The target, a type II toxin-antitoxin system RelE/ParE family toxin from Chloroflexota (possibly one domain of it): MDDWEIESSPEVDAFIVDNAGLSDELIDAIETLKLTEGLPDIGAMEVEPNLFYWLTAGHIVIYRRVAEKKRVRLISIKPDD

The starting binder, a nanobody: EVQLVESGGGLVQAGGFLRLSCELRGSTFIYYTVAWFRQAPGKEREFVAGMNWRGNTEEFVKGRFTISRDNAKSTVYLQMSSLKPEDTAIYFCARGGPGGRMPDEGEYDYWGRGTQVTVSS

Predicted starting complex, target first:
Amino acid sequence: MDDWEIESSPEVDAFIVDNAGLSDELIDAIETLKLTEGLPDIGAMEVEPNLFYWLTAGHIVIYRRVAEKKRVRLISIKPDD
Amino acid sequence: EVQLVESGGGLVQAGGFLRLSCELRGSTFIYYTVAWFRQAPGKEREFVAGMNWRGNTEEFVKGRFTISRDNAKSTVYLQMSSLKPEDTAIYFCARGGPGGRMPDEGEYDYWGRGTQVTVSS
Repeated sequence: MDDWEIESSPEVDAFIVDNAGLSDELIDAIETLKLTEGLPDIGAMEVEPNLFYWLTAGHIVIYRRVAEKKRVRLISIKPDD
Repeated sequence: EVQLVESGGGLVQAGGFLRLSCELRGSTFIYYTVAWFRQAPGKEREFVAGMNWRGNTEEFVKGRFTISRDNAKSTVYLQMSSLKPEDTAIYFCARGGPGGRMPDEGEYDYWGRGTQVTVSS
């Protein structure tokens, strides 16, 4: 049985590396998407089919949910200023 | 479909060198630890070296084995030098974390199939 997993992108990878001192709570939050199947209880808005803006850990996490592959594809992460 | 794919093993004479590669496929790489373990016949599997996502390393075979990573290739390398017959084992890579601290062995959730390293005297 395949498990849900997170896929990243070059933009997201760069954000994480550039912000390593700020990222532990954010990474923990992102990992919960494996448990919620990309459908967190609070803070997410589906702005187009399978495209979500998620407010979590002081950030806006933009991702696509690819249910047929059990993947959450991270598109962008921005601070929620 | 998360896979860890080891390569670079083989037969080498004592004093020689090898570079092992471990590519993580099917998931993000950037915030996980990838580590190397080894197991000789009849022995318990033991930690060899690991590198967490912040660049912190632990190396059990100091001075002879060096770990590095290439984030663009989702790959971790183990450079092995001054090899000895006692280094003969199957070498496995594994994904662990996420976290700032090097994971304990029970905290690795995916394991490669292993690559044989044989060091002849």

The site was largely acidic, with a hydrophobic middle. The target's helices supplied Ile16 and Ile27, flanked by Asp13, Asp24, Asp28, Glu31 and Lys34. Its strands supplied Glu5, Ile6, Glu7, Arg71 and Leu74, and its loops Ser8 and Ala20 to Leu22. Numbering is sequential along each chain rather than by antibody convention, and mutations always refer to the binder. All structures and binding changes described here were computed, not observed.

The first candidate carried W53L in CDR2 and G100A in CDR3. Trp53 had packed on the target's Ile16, Ala20 and Ile27, while Gly100 had no steady contact. Introduced into this binder, the pair was a large predicted improvement, and the candidate became the parent, the design on which further mutations were made. Leu53 lay against Ile16, Leu22 and Ile27, and Ala100 stayed clear of the target. The binder's Tyr31 reached the target's Ile6 and its Tyr32 bonded to Glu5 and the Ile6 backbone, while Val2, Gly26 and Ser27 let go. Leucine may have fitted the aliphatic patch better, though neither mutation was tested alone.

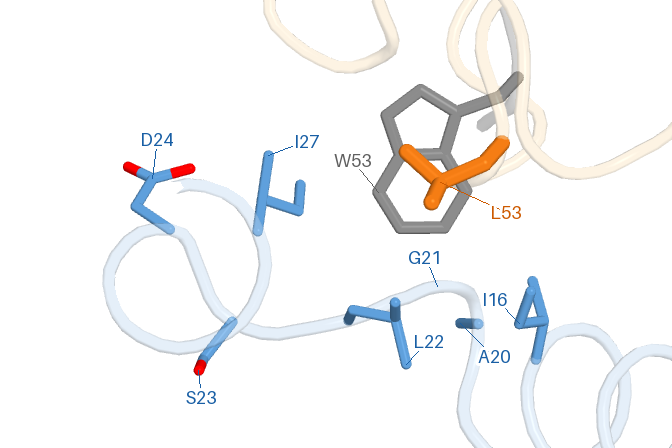
W53L beside the target's Ile16, Leu22 and Ile27, with the old side chain gray, the new one orange and target residues blue. Only one of the repeated predictions is pictured each time, with dashes for its possible hydrogen bonds; the text follows the consensus of the predictions, so the two can differ.

The next candidate combined T28M, Y31R and Y32L in CDR1 with G99A in CDR3. Thr28 had hydrogen-bonded to the target's Ser8, and Tyr32 to Glu5 and Ile6. Tyr31 had packed on the target's Ile6, Leu22, Ile30 and Glu31, also bonding to that glutamate, and Gly99 had grazed Ile27. Together the mutations badly hurt predicted binding, and no reliable pose emerged. Removing three hydroxyl groups and putting a charge among hydrophobic residues were plausible causes.

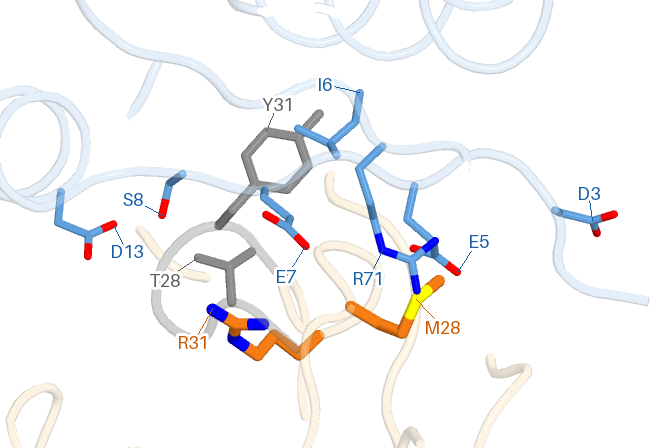
Y31R and T28M, laid onto the parent's pose, near the target's Ile6, Glu7 and Ser8.

Y31P came with V34A, M102P and D104P. Of the binder residues replaced, only Tyr31 had steadily touched the target. The set seemed very damaging to predicted binding, leaving the complex without a dependable model. Proline restricts the backbone, so it may have distorted both CDR1 and CDR3.

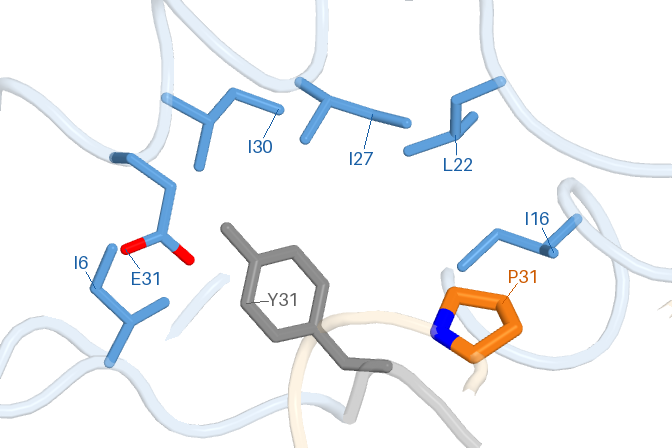
Y31P with the target's Ile6, Leu22, Ile30 and Glu31.

T28S, Y31L and G99Y altered the binder residues that met the target's Ser8, its hydrophobic middle and the edge of Ile27, respectively. These substitutions sharply reduced predicted affinity, and the binder could not be placed with confidence. Leucine could not make the tyrosine's hydrogen bond to Glu31, but the cause remained unresolved.

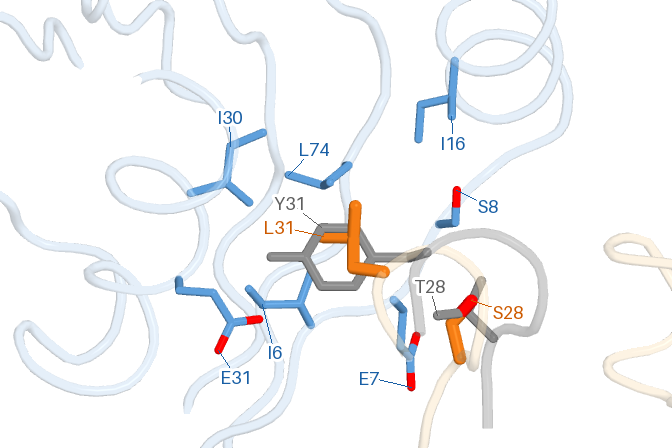
Y31L and T28S among the target's Ile6, Ser8, Ile30 and Glu31.

Y31M was paired with Y110K, which replaced a CDR3 tyrosine hydrogen-bonded to the target's Glu5. When both were made, predicted binding went down. Met31 packed on the target's Ile27, Ile30 and Glu31 but lacked Tyr31's hydrogen bond and its reach to Ile6 and Leu22. Lys110 only brushed Asp3 and Glu5. The binder's Val2, Gly26 and Ser27 regained contact, but Tyr32 lost its bonds to the strand and Leu53 left Ile16. The added positive charge apparently did not make up for these losses, and the parent was kept.

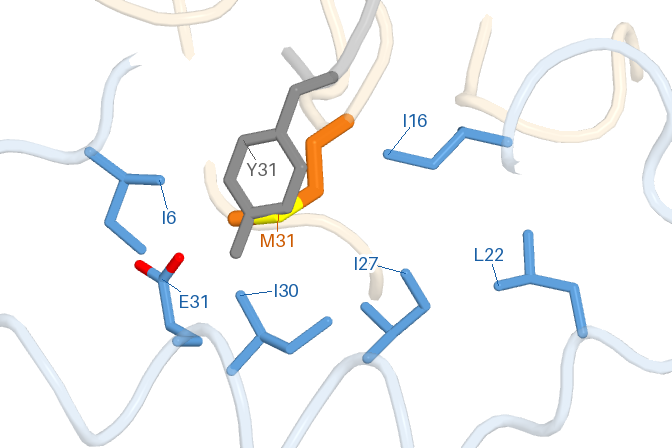
Y31M with the target's Ile6, Leu22, Ile27, Ile30 and Glu31.

Another candidate held Y31F, L53W, G99R and D104S. Tyr31 and Leu53 had shared the target's hydrophobic patch around Leu22, Gly99 had been at its margin, and Asp104 had no lasting contact. The combination was a severe setback for predicted binding and gave no trustworthy pose. Phenylalanine kept the ring without its hydroxyl, and tryptophan restored bulk at position 53; either may have contributed.

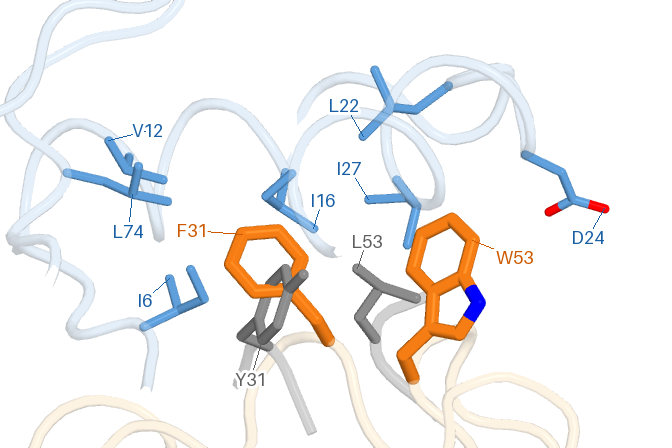
Y31F and L53W near the target's Ile6, Ile16, Leu22 and Ile27.

T28L, I30F and Y31M in CDR1 were joined by R95H in CDR3. Besides the contacts of Thr28 and Tyr31, these affected Ile30's packing on the target's Asp13, Ile16 and Val17, and Arg95's salt bridge to Glu5. They hurt predicted binding greatly, and the pose became uncertain. Histidine, mostly uncharged at neutral pH, would be a poor substitute in that bridge, and leucine could not offer Ser8 a hydroxyl.

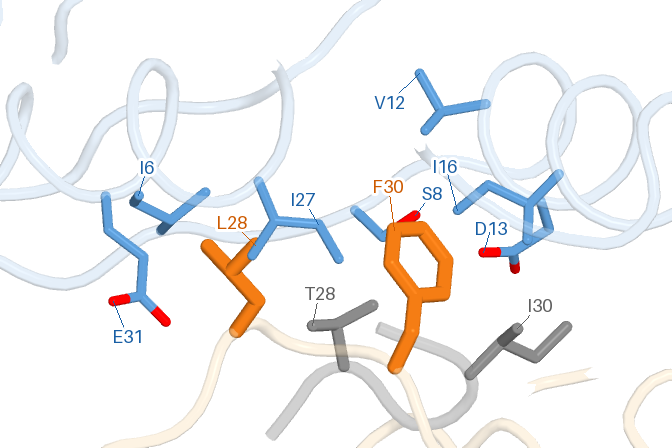
I30F and T28L near the target's Ser8, Asp13 and Ile16.

Y32I and P98H replaced the tyrosine bonded to the target's Glu5 and Ile6 and the CDR3 proline resting on Ile27 and Glu31. The pair seemed to weaken predicted binding greatly, with no convincing arrangement of the chains. Isoleucine lacks a hydrogen-bonding side chain, and histidine may have suited Ile27 less well than the compact, nonpolar proline.

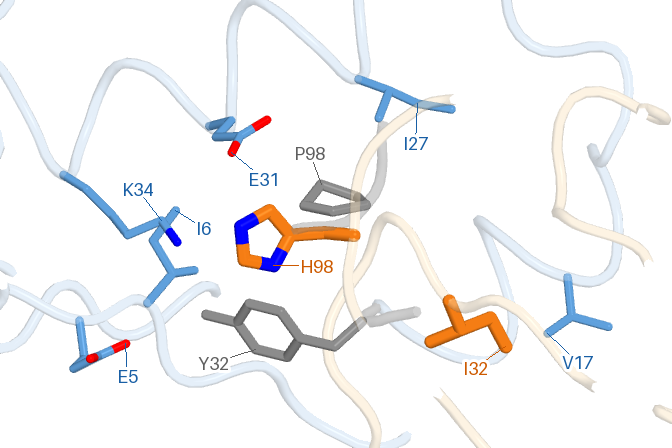
P98H and Y32I with the target's Glu5, Ile6, Ile27 and Glu31.

Y31L and L53W were then tried with N56D in CDR2. Tyr31 and Leu53 had both leaned on the target's Leu22, whereas Asn56 had no steady partner. The substitutions strongly reduced predicted affinity, and no pose could be trusted. Changing both hydrophobic anchors at once may have spoiled their fit.

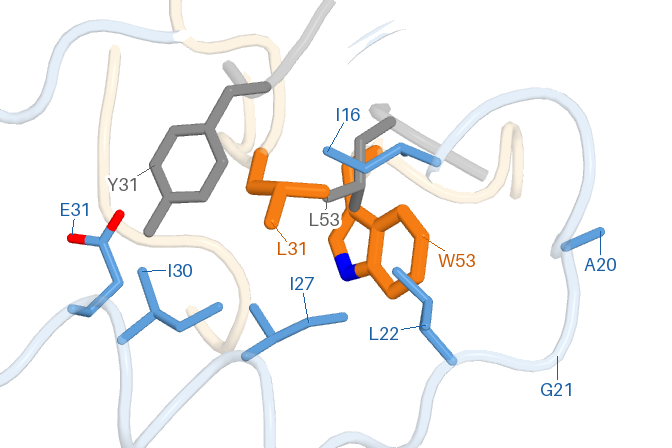
Y31L and L53W beside the target's Ile16, Leu22, Ile27 and Ile30.

Y31S, R54D and Y110V removed the tyrosines bonded to the target's Glu31 and Glu5, along with a CDR2 arginine. Arg54 had packed on Ala20 and Gly21, bonded to the Leu22 backbone and formed a salt bridge with Asp24. With these mutations, predicted binding fell steeply and the binding mode was undefined. Aspartate would be expected to repel Asp24, and serine to leave the hydrophobic patch poorly covered.

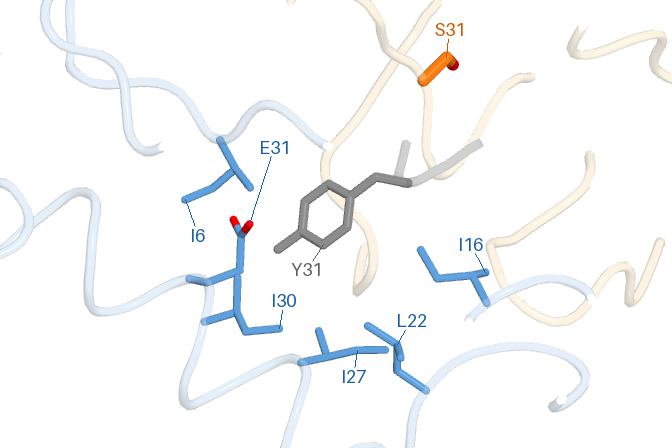
Y31S, laid onto the parent's pose, with the target's Ile6, Leu22, Ile30 and Glu31.

T28W, R54N and R95K changed the threonine at the target's Ser8 and the arginines paired with Asp24 and Glu5. They were a major setback for predicted binding, yielding no credible complex. Tryptophan may have crowded the strand, asparagine gave up a charge, and lysine offered less reach than arginine.

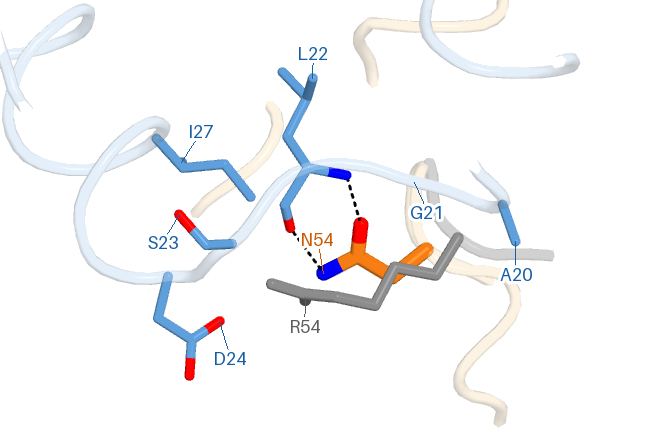
R54N near the target's Ala20, Gly21, Leu22 and Asp24.

T28S and G99Y returned, now with V34A in CDR1. Thr28 had touched the target's Glu7 and Ser8, Gly99 had skimmed Ile27, and Val34 had no regular contact. This set helped predicted binding, and the candidate became the parent. Ser28 bonded to the target's Asp13. Tyr99 packed on Asp24 and Ile27 and hydrogen-bonded to Asp24 and Asp28, probably engaging helix surface that glycine had left unused. Ala34 made no steady contact. The binder's Tyr110 gained packing on Glu5, while Tyr32 lost Glu5, Leu53 lost Ile16 and Arg54 lost Ala20. The earlier candidate with T28S and G99Y had carried Y31L instead of V34A, so the difference lay in one or both of those.

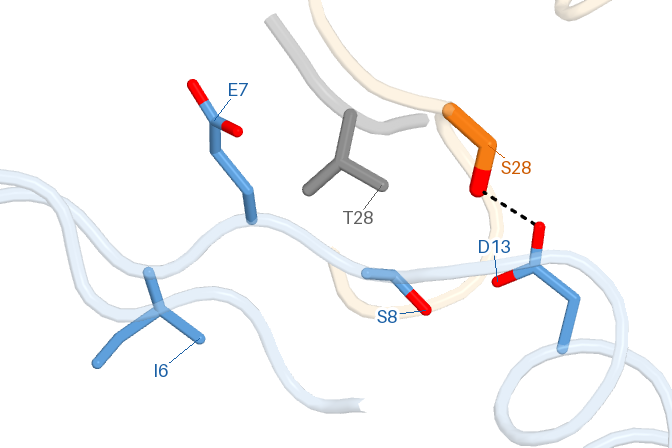
T28S with the target's Ile6, Glu7, Ser8 and Asp13.

I30W, R54F, P98H and Y99H followed. Ile30 had rested on the target's Asp13 and Ile16, Arg54 had bridged to Asp24, Pro98 had covered Ile27 and Glu31, and Tyr99 had bonded to Asp24 and Asp28. The group seemed very harmful to predicted binding, and no secure pose remained. Four new rings along the helices may have disrupted packing and polar pairing alike.

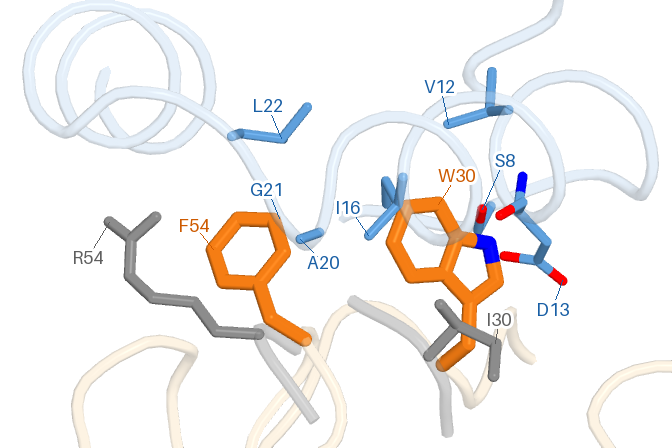
R54F and I30W, laid onto the parent's pose, near the target's Asp13, Ile16, Ala20 and Leu22.

Y31L was next combined with D104S. In this parent, Tyr31 had packed on the target's Ile6, Ile16, Leu22, Ile30 and Glu31 and bonded to Glu31, while Asp104 had no steady contact. The substitutions greatly reduced predicted affinity, leaving the binder's position in doubt. Loss of the tyrosine's contacts was a possible cause, as was an indirect effect of D104S on CDR3.

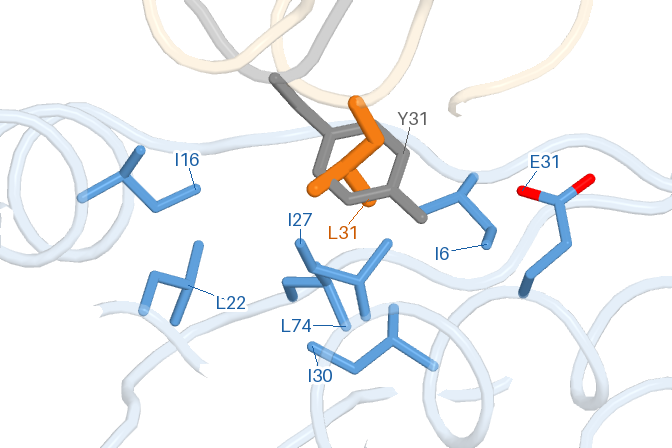
Y31L amid the target's Ile6, Ile16, Leu22, Ile30 and Glu31.

Another candidate combined Y31L with N56D, Y99K and M102F. Tyr31 had occupied the target's hydrophobic middle and Tyr99 had bonded to Asp24 and Asp28, while Asn56 and Met102 lacked steady partners. When these were made, predicted binding went up, and the candidate became the parent. Leu31 shifted toward the strands, packing on the target's Ile6, Glu7, Ser8 and Leu74. Lys99 packed on Asp24 and Ile27 and formed a salt bridge with Asp28, while Asp56 and Phe102 made no lasting contact. The binder's Val2, Gly26 and Ser27 re-engaged, although Ser28 lost its bond to Asp13, Tyr32 to Ile6 and Tyr110 to Glu5. The new charge pair and resettled CDR1 may have accommodated a leucine that had fared badly in other company, but no mutation could be credited alone.

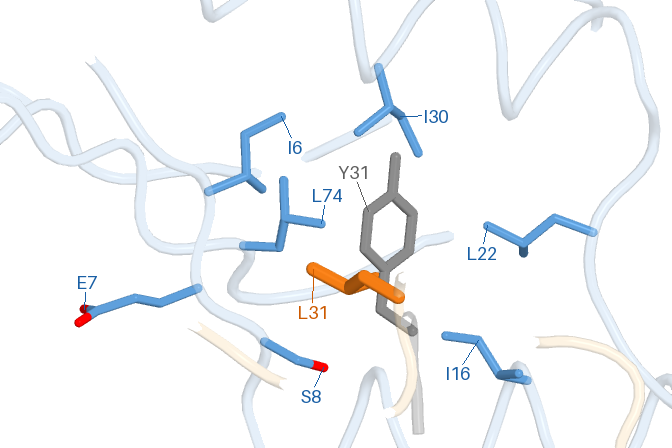
Y31L with the target's Ile6, Glu7, Ser8 and Leu74.

G26N, S27D, Y32L and R54S were made on that parent. Gly26 had bonded through its backbone to the target's Arg71, Ser27 to Glu5 and Ile6, and Tyr32 to Glu31 and Lys34, while Arg54 had lain on Ala20. The set was a heavy setback for predicted binding, with no well-defined pose, and was discarded. Asp27 would probably have faced the like charge of Glu5, and Leu32 could not preserve the tyrosine's hydrogen bonds.

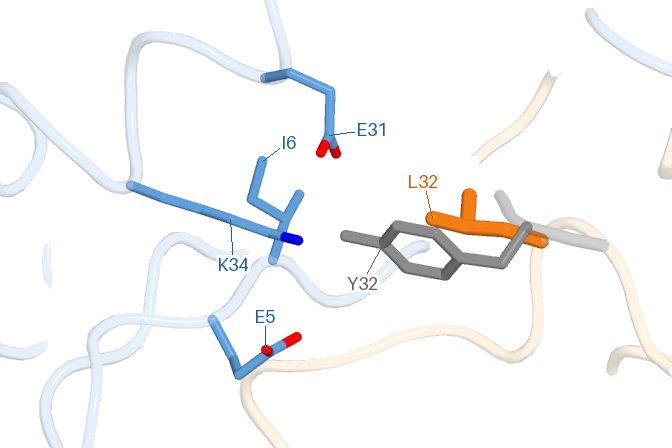
Y32L, laid onto the parent's pose, with the target's Glu5, Ile6, Glu31 and Lys34.

The best design was therefore the candidate that introduced Lys99. It differed from the start by T28S, Y31L, V34A, W53L, N56D, G99K, G100A and M102F, had a confidently modelled interface, and was predicted to bind far better.

Its sequence: EVQLVESGGGLVQAGGFLRLSCELRGSSFILYTAAWFRQAPGKEREFVAGMNLRGDTEEFVKGRFTISRDNAKSTVYLQMSSLKPEDTAIYFCARGGPKARFPDEGEYDYWGRGTQVTVSS

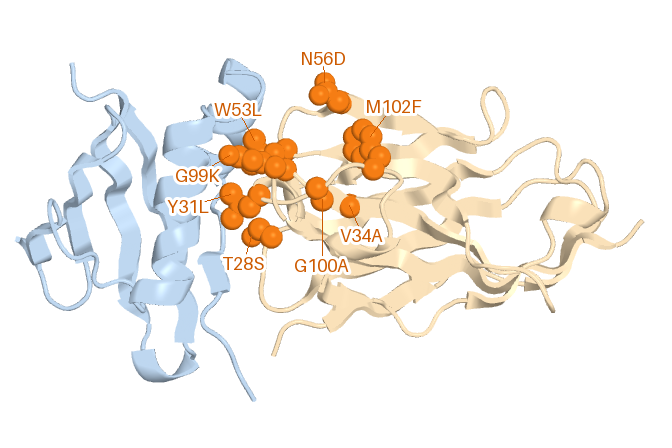
The final complex, with the target pale blue, the binder pale orange and the side chains that differ from the start as orange spheres.

The predictions favored a binder that covered this target's hydrophobic middle with moderately sized nonpolar side chains: Leu53 on Ile16, Leu22 and Ile27, Ile30 on Ile16, and Pro98 on Ile27. Binder position 31 took tyrosine or, in one combination only, leucine against Ile6 and Leu74. Around this core they favored Gly26 near the target's Arg71, small hydroxyl-bearing residues at 27 and 28 along Glu5 to Ser8, and Tyr32 bonding to Glu31 and Lys34. The acidic rim was matched by Arg95 at Glu5 and by lysine, or earlier tyrosine, at position 99 beside Asp24 and Asp28. Arg54 was also retained, although its salt bridge was absent from the final model.

The predictions disfavored combinations that put bulky residues at binder positions 28, 30 or 53, prolines in new loop positions, or acidic residues at 27 or 54, as well as those that replaced Tyr32, Arg54, Arg95 or Pro98. Because every candidate carried several mutations, these preferences described sets of changes more securely than any single residue.